Student: A phenylalanine sits between two arginines in a loop of this target, a family 19 glycoside hydrolase from Novosphingobium. What suits such a site?

The target is: MAALLPFGEAASLHLPQSGIDQTAARICNFVGQAAHECNRFRNMREIWGPTPAQVRYEGRADLGNTRPGDGRRYLGRGIFQLTGRANYRQIGNAIGIDLESNPELAETPDVAVQTAAFFWRTRNLNLVADKGEEDRITRLINGGTNGIADRRQLVARAKGLFL

The starting 68-residue minibinder is: MSPVVVTLKFLFKVVVNPGEGSDKEEYAKNLKELKKYAEDWIKENPDSEDVDVFKEVIEKIDKHLKEL

Predicted complex (target, then binder):
Amino acid sequence: MAALLPFGEAASLHLPQSGIDQTAARICNFVGQAAHECNRFRNMREIWGPTPAQVRYEGRADLGNTRPGDGRRYLGRGIFQLTGRANYRQIGNAIGIDLESNPELAETPDVAVQTAAFFWRTRNLNLVADKGEEDRITRLINGGTNGIADRRQLVARAKGLFL
Amino acid sequence: MSPVVVTLKFLFKVVVNPGEGSDKEEYAKNLKELKKYAEDWIKENPDSEDVDVFKEVIEKIDKHLKEL
């Protein structure tokens, strides 16, 4: 519980600005998807191998990883796995924190919730939650159905607690 | 909704949804710690209009603990 408290405090500060706290559908889908993505808030940084996928981070123009070492420097961090120099810069500018120069800040609970709320907002996930299209949220987060059974269970259990 | 109620509800949803990586002992520990957080808050804020929400969460925590 002590490790979770900073995330709860960050949620109270940052979720209202994105409207995520306004309905049970919104906050339950957010918490369920977030819990799946970051292993119940235990993992804020991907483990560097590199894996074959991580090797491909280096030099990727769509990620803006154009400088030597950028693949590792801008590895996945936070709740929804912020990845790539260009994405760190964009979100950093949007939330007013220089994440391009300080990418490790994206591992902290307060910043992780901010980057997650930005991710959620830019994909219009509140609208999808309002429509009850929960599997569509999964596809919009990861491009497919990876972990869909676990995500469904997490969302459903969270919803049962609000009624 | 007041900020502390957002925090409480967020923590409750995370704690009661432990997932595959958590064991029964960790789950129970997190429930007891959240209950103590809520009890301490009520003790410090006995006249707050949010006390009823905190009491409701404590009752739900006790139900989950009983089911262990």

Tutor: Every structure and outcome here comes from computation rather than measurement. We compare each candidate with the parent, the best binder so far.

Student: Binder N17, in helix 1, rests against target L154 and R157. Does N17Q improve binding?

Tutor: No, predicted binding is on a par, so the parent stays. Glutamine keeps the L154 contact and hydrogen-bonds to its backbone, while binder P18 takes over at R157, apparently an even trade.

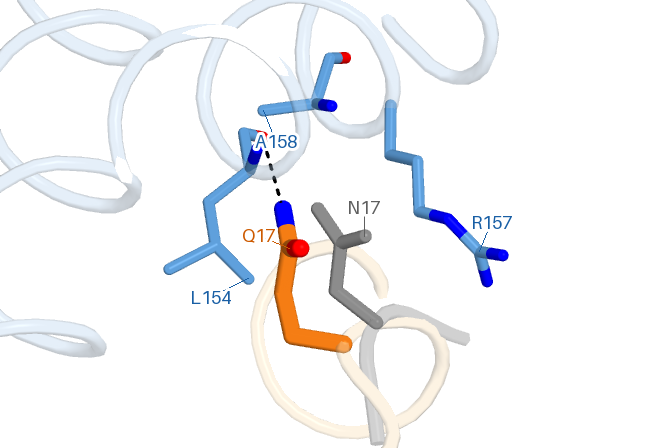
N17Q beside target L154, R157 and A158, with the old side chain gray, the new one orange and target residues blue. The close-ups each come from a single predicted structure, whose polar contacts are dashed; the text goes by what most predictions agree on, which may be fewer bonds.

Student: Binder V16 touches target L161 and makes a backbone hydrogen bond to R157, while binder loop residue S22 bonds to target R42. Is V16D/S22D an upgrade?

Tutor: No, it's a predicted downgrade, with no reliable bound arrangement. Charge beside a leucine may be costly, but either mutation could be responsible.

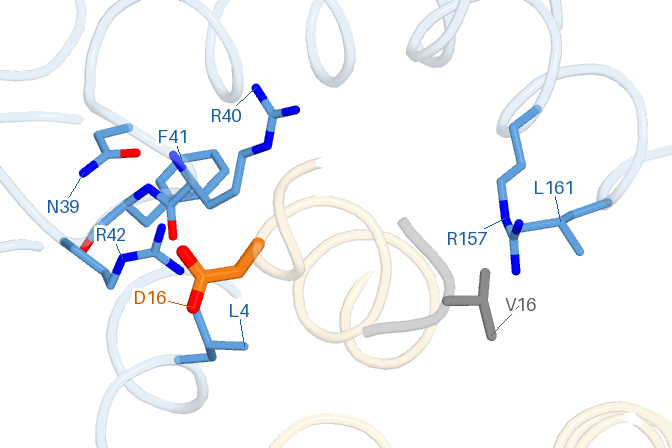
V16D overlaid on the parent's pose, near target R157 and L161.

Student: In what direction would N17H, beside target L154 and R157, move binding?

Tutor: Downward, by prediction. The binder can't be placed confidently, so no contacts explain why.

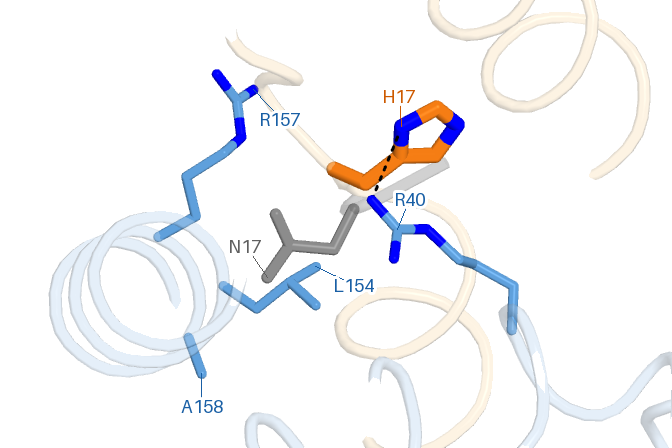
N17H with target R40, L154, R157 and A158.

Student: Binder V6 touches target S12, and binder L34, in helix 2, touches target M1. If the parent acquires V6E/L34K, where does binding go?

Tutor: Most likely downward in the model, and the pose is uncertain. Both mutations put charges at hydrophobic packing positions, which may be the trouble.

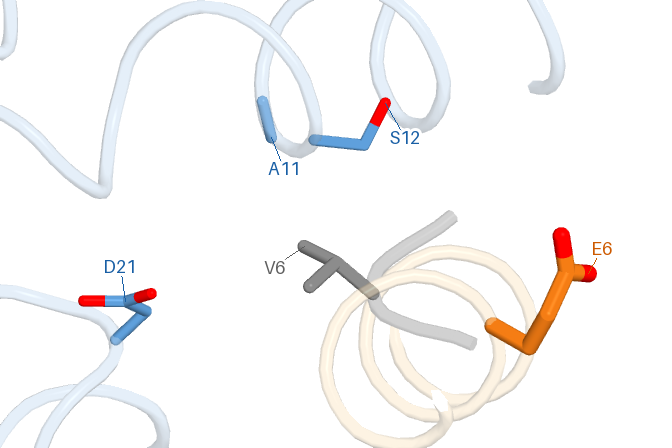
V6E with target A11, S12 and D21.

Student: Binder N17 meets target L154 and R157, and binder E20 grazes target R40. Does N17S/E20R improve on the parent?

Tutor: No, computed binding declines, without a dependable pose. Serine may be too small, or the new arginine may repel R40.

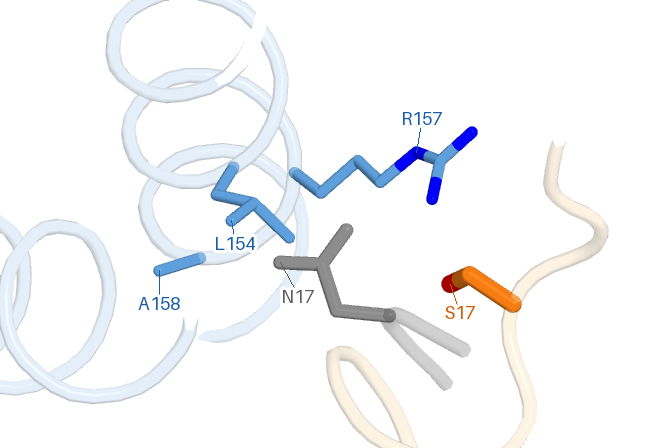
N17S with target L154, R157 and A158.

Student: Binder N30, in helix 2, hydrogen-bonds to the backbone of target M1. Is N30E an upgrade?

Tutor: No, a downgrade is predicted, with the placement unresolved. Glutamate's side chain can't donate a hydrogen bond as asparagine's can, which might matter here.

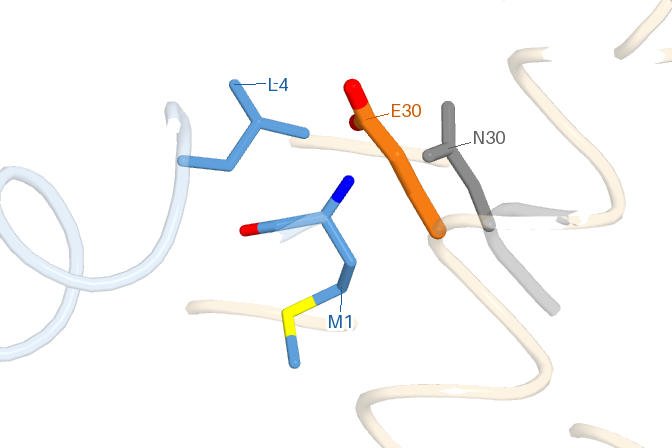
N30E overlaid on the parent's pose, near target M1 and L4.

Student: Which way would N17F move binding, with a ring facing target L154 and R157?

Tutor: Downward, the model says, and no clear pose emerges. Given the histidine result, I suspect rigid rings fit this position poorly.

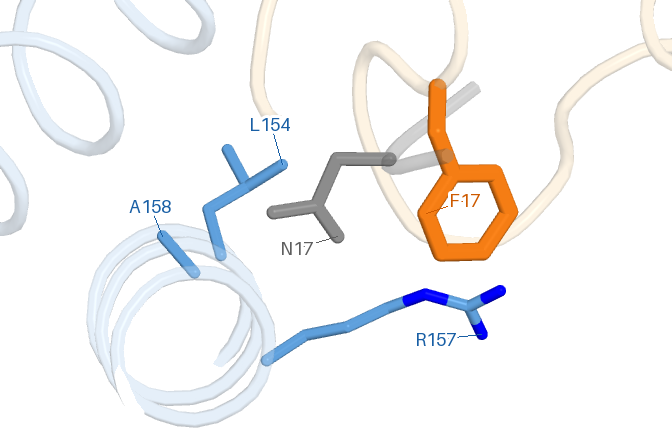
N17F overlaid on the parent's pose, near target L154, R157 and A158.

Student: Binder F12 lies against target L161, and binder L34 against target M1. Suppose the parent acquires F12Y/L34R?

Tutor: Binding is expected to fall, and the docking is unsure. Charge at 34 is again a suspect, though never tested alone.

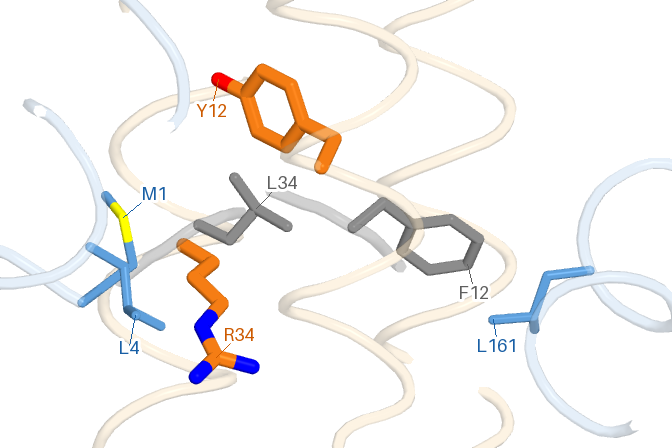
F12Y/L34R overlaid on the parent's pose, near target M1, L4 and L161.

Student: Binder G19, late in helix 1, just brushes target R40. Does G19S/L34H, also replacing that leucine on target M1, improve binding?

Tutor: No, predicted binding declines, leaving no trustworthy contacts. Losing either leucine's packing or glycine's backbone freedom could account for it.

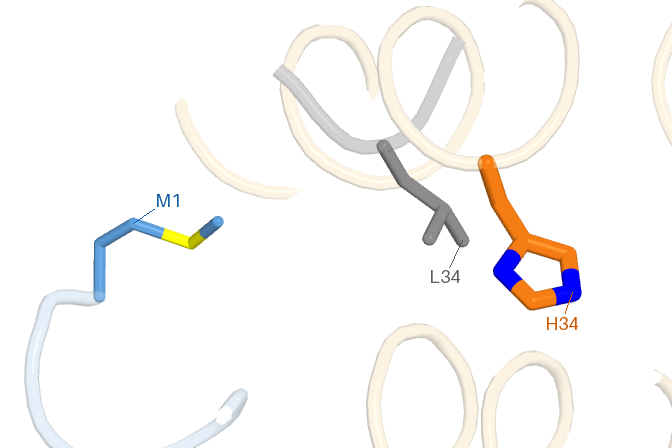
L34H with target M1.

Student: Binder P3, early in helix 1, hardly reaches target S12. Is P3I an upgrade?

Tutor: No, it's a computed downgrade with no settled pose. So faint a contact doesn't explain the loss.

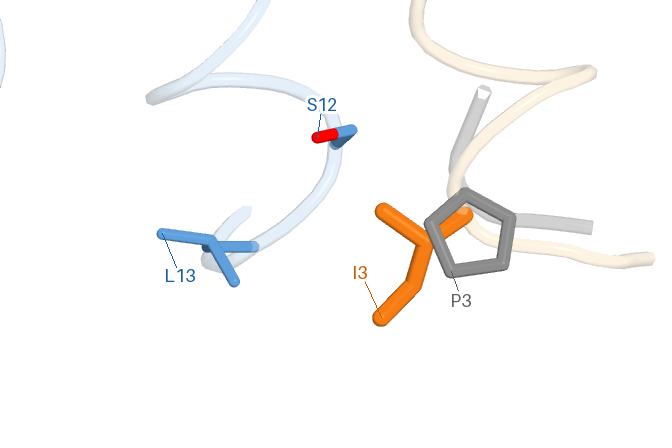
P3I with target S12 and L13.

Student: Binder V14 nestles against target L4 and F41, and binder V16 meets target L161 and R157. In what direction would V14E/V16W move binding?

Tutor: Downward, as modelled, with no convincing placement. Glutamate may bury a charge among hydrophobic residues, or tryptophan may crowd the interface.

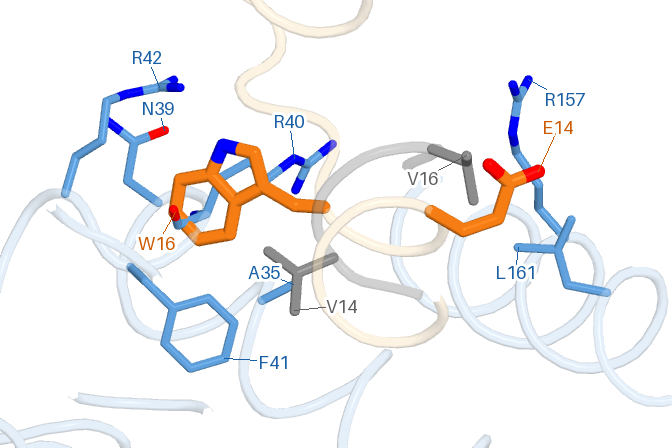
V14E/V16W overlaid on the parent's pose, near target F41, R157 and L161.

Student: Binder F12 touches target L161, and binder N17 touches target L154 and R157. If the parent acquires F12Y/N17L, where does binding go?

Tutor: Sharply upward, by prediction, making this the new parent. Y12 stays on L161, while L17 packs against target V31, L154, R157 and A158 and makes a backbone hydrogen bond to R157. Binder F10 gains target L15 and binder P18 gains target R40, though binder K13 loses target C28 and A158.

Leucine plausibly fills a hydrophobic hollow better than polar residues or rings do. Still, neither mutation is tested alone, so the credit belongs to the pair.

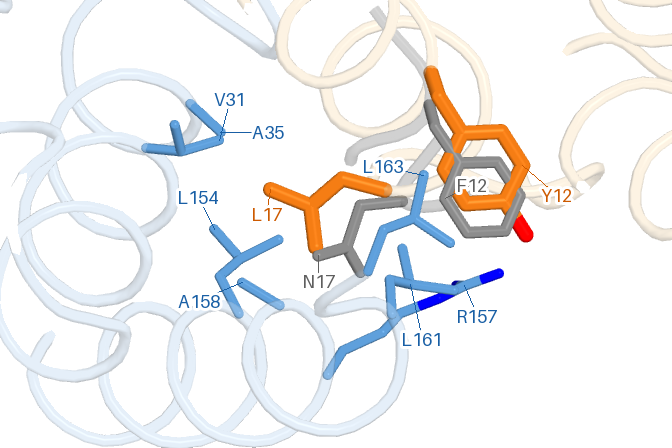
F12Y/N17L with target V31, L154, R157, A158 and L161.

Student: Binder T7 lies on target G8 and E9, hydrogen-bonding to the G8 backbone and S12. Binder K60, in helix 3, currently has no steady partner. Does T7Y/K60Y improve binding?

Tutor: No, predicted binding declines steeply, and the pose becomes unreliable. Tyrosine may be too large for the close approach at G8, though K60Y could contribute.

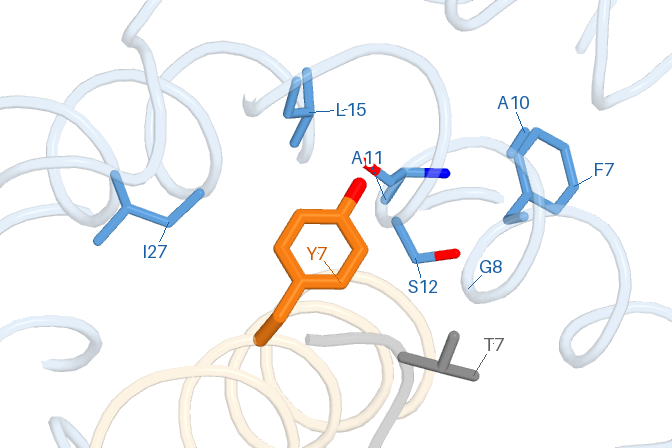
T7Y overlaid on the parent's pose, near target G8, A11 and S12.

Student: Binder P18 leans on target R40. Is P18Y an upgrade?

Tutor: Yes, a large predicted upgrade, and it becomes the parent. Y18 packs against target L4, F41 and R42, with a backbone hydrogen bond to R42. Binder F10 now reaches target I27 and F30, and binder E20 forms a salt bridge with target R157. Binder L11 gives up target G8, and binder L17 loses target L154 and the bond to R157.

This mutation stands alone, so it earns the credit. The ring probably covers surface that proline can't reach, and removing proline may let the helix settle differently.

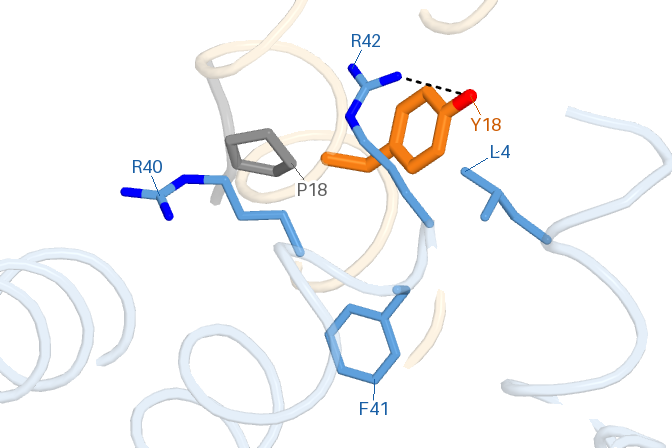
P18Y near target L4, R40, F41 and R42, with the old binder overlaid on the new pose.

Student: Binder L11 touches target M1, L4 and L5, and binder K13 touches target V31, L161 and F162. Which way would L11Y/K13M move binding?

Tutor: Upward in the prediction, so both carry forward. Y11 covers L4 and L5, while M13 keeps lysine's partners and adds target A158. Binder M1 and K9 gain contacts with target F162, while binder N30 and E33 release target M1. Methionine offers similar reach without charge, which probably suits this hydrophobic patch, but the two effects aren't separated.

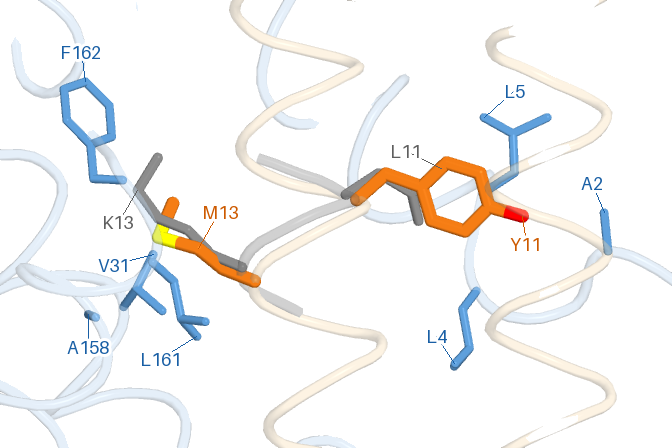
L11Y/K13M with target L4, L5, V31, A158, L161 and F162.

Student: Binder T7 hydrogen-bonds to target G8 and S12, and binder F10 sits among target F7, G8, A11, L15, I27, F30 and V31. Suppose the parent acquires T7I/F10V?

Tutor: Computed binding probably stays flat, and the parent stands. I7 touches target G8, E9 and S12 without hydrogen bonds, and V10 reaches only G8 and A11. The contacts don't explain why losing so much costs so little.

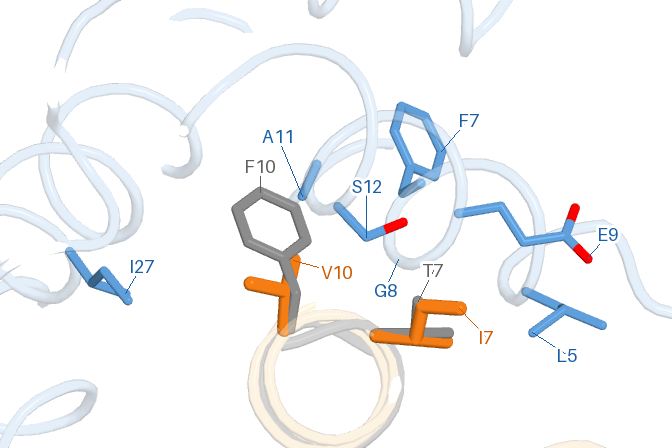
T7I/F10V with target F7, G8, E9, A11, S12 and I27.

Student: Binder V15 touches target L4, and binder E20 forms salt bridges with target R40 and R157. Does V15R/E20F improve binding?

Tutor: No, modelled binding declines greatly. R15 still meets L4, and F20 lies against target Q153, L154 and R157, but the salt bridges vanish, as does binder T7's bond to target G8. Lost charge pairing and a new charge beside leucine are both plausible causes.

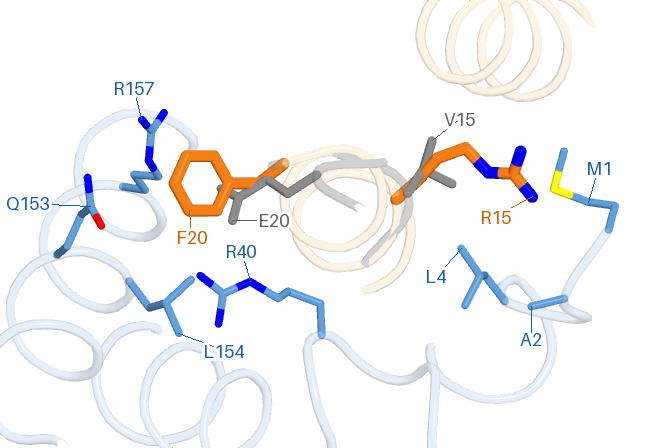
V15R/E20F with target L4, R40, Q153, L154 and R157.

Student: In helix 2, binder K29 skims target M1, and binder Y37 rests on target L5. Is K29I/Y37F an upgrade?

Tutor: No, it's a predicted sideways move and isn't kept. I29 packs against M1 and F37 retains L5, while binder E20 loses its bridge to target R40. Small gains and losses may cancel.

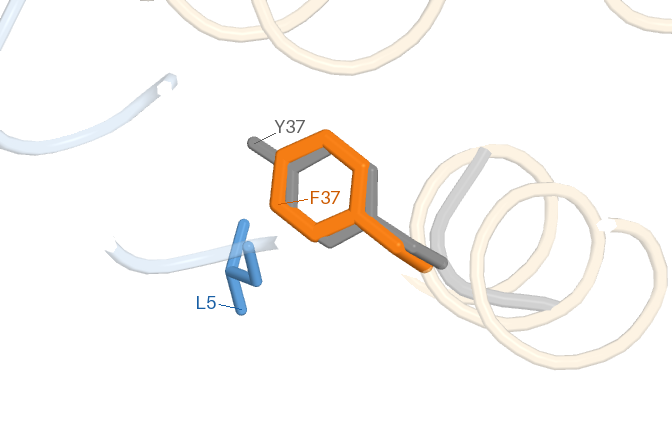
Y37F with target L5.

Student: Which design comes out best overall?

Tutor: The one carrying L11Y/F12Y/K13M/N17L/P18Y. It has a confidently modelled interface and is predicted to bind far better than the start.

Its sequence is: MSPVVVTLKFYYMVVVLYGEGSDKEEYAKNLKELKKYAEDWIKENPDSEDVDVFKEVIEKIDKHLKEL

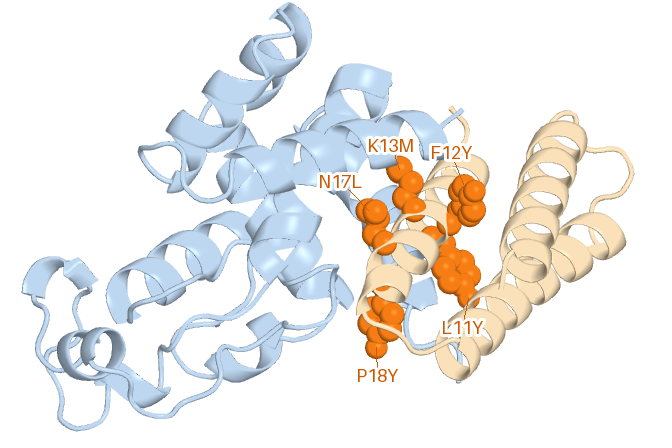
The whole final complex, with the target pale blue, the binder pale orange and side chains that differ from the start as orange spheres.

Student: So what does this target want from a binder?

Tutor: The predictions favor a largely hydrophobic face on helix 1. The clearest preference is tyrosine at 18, against target L4, F41 and R42. Tyrosine at 12 with leucine at 17 is favored as a pair, both ending up on target L161. So is tyrosine at 11, over target L4 and L5, with methionine at 13, among target V31, A158, L161 and F162. Binder valines 14 to 16 complete the face, along with T7 and F10, although that pair tolerates a joint swap to isoleucine and valine.

At the edge, the best model pairs acids with arginines: binder E20 with target R40 and R157, and binder E26 with target R42.

The predictions disfavor histidine or phenylalanine at binder position 17, glutamate at 30 and isoleucine at 3. Less certainly, since these mutations come in pairs, they argue against charges at 6 or 14 to 16, tyrosine at 7, and replacing binder L34 or E20.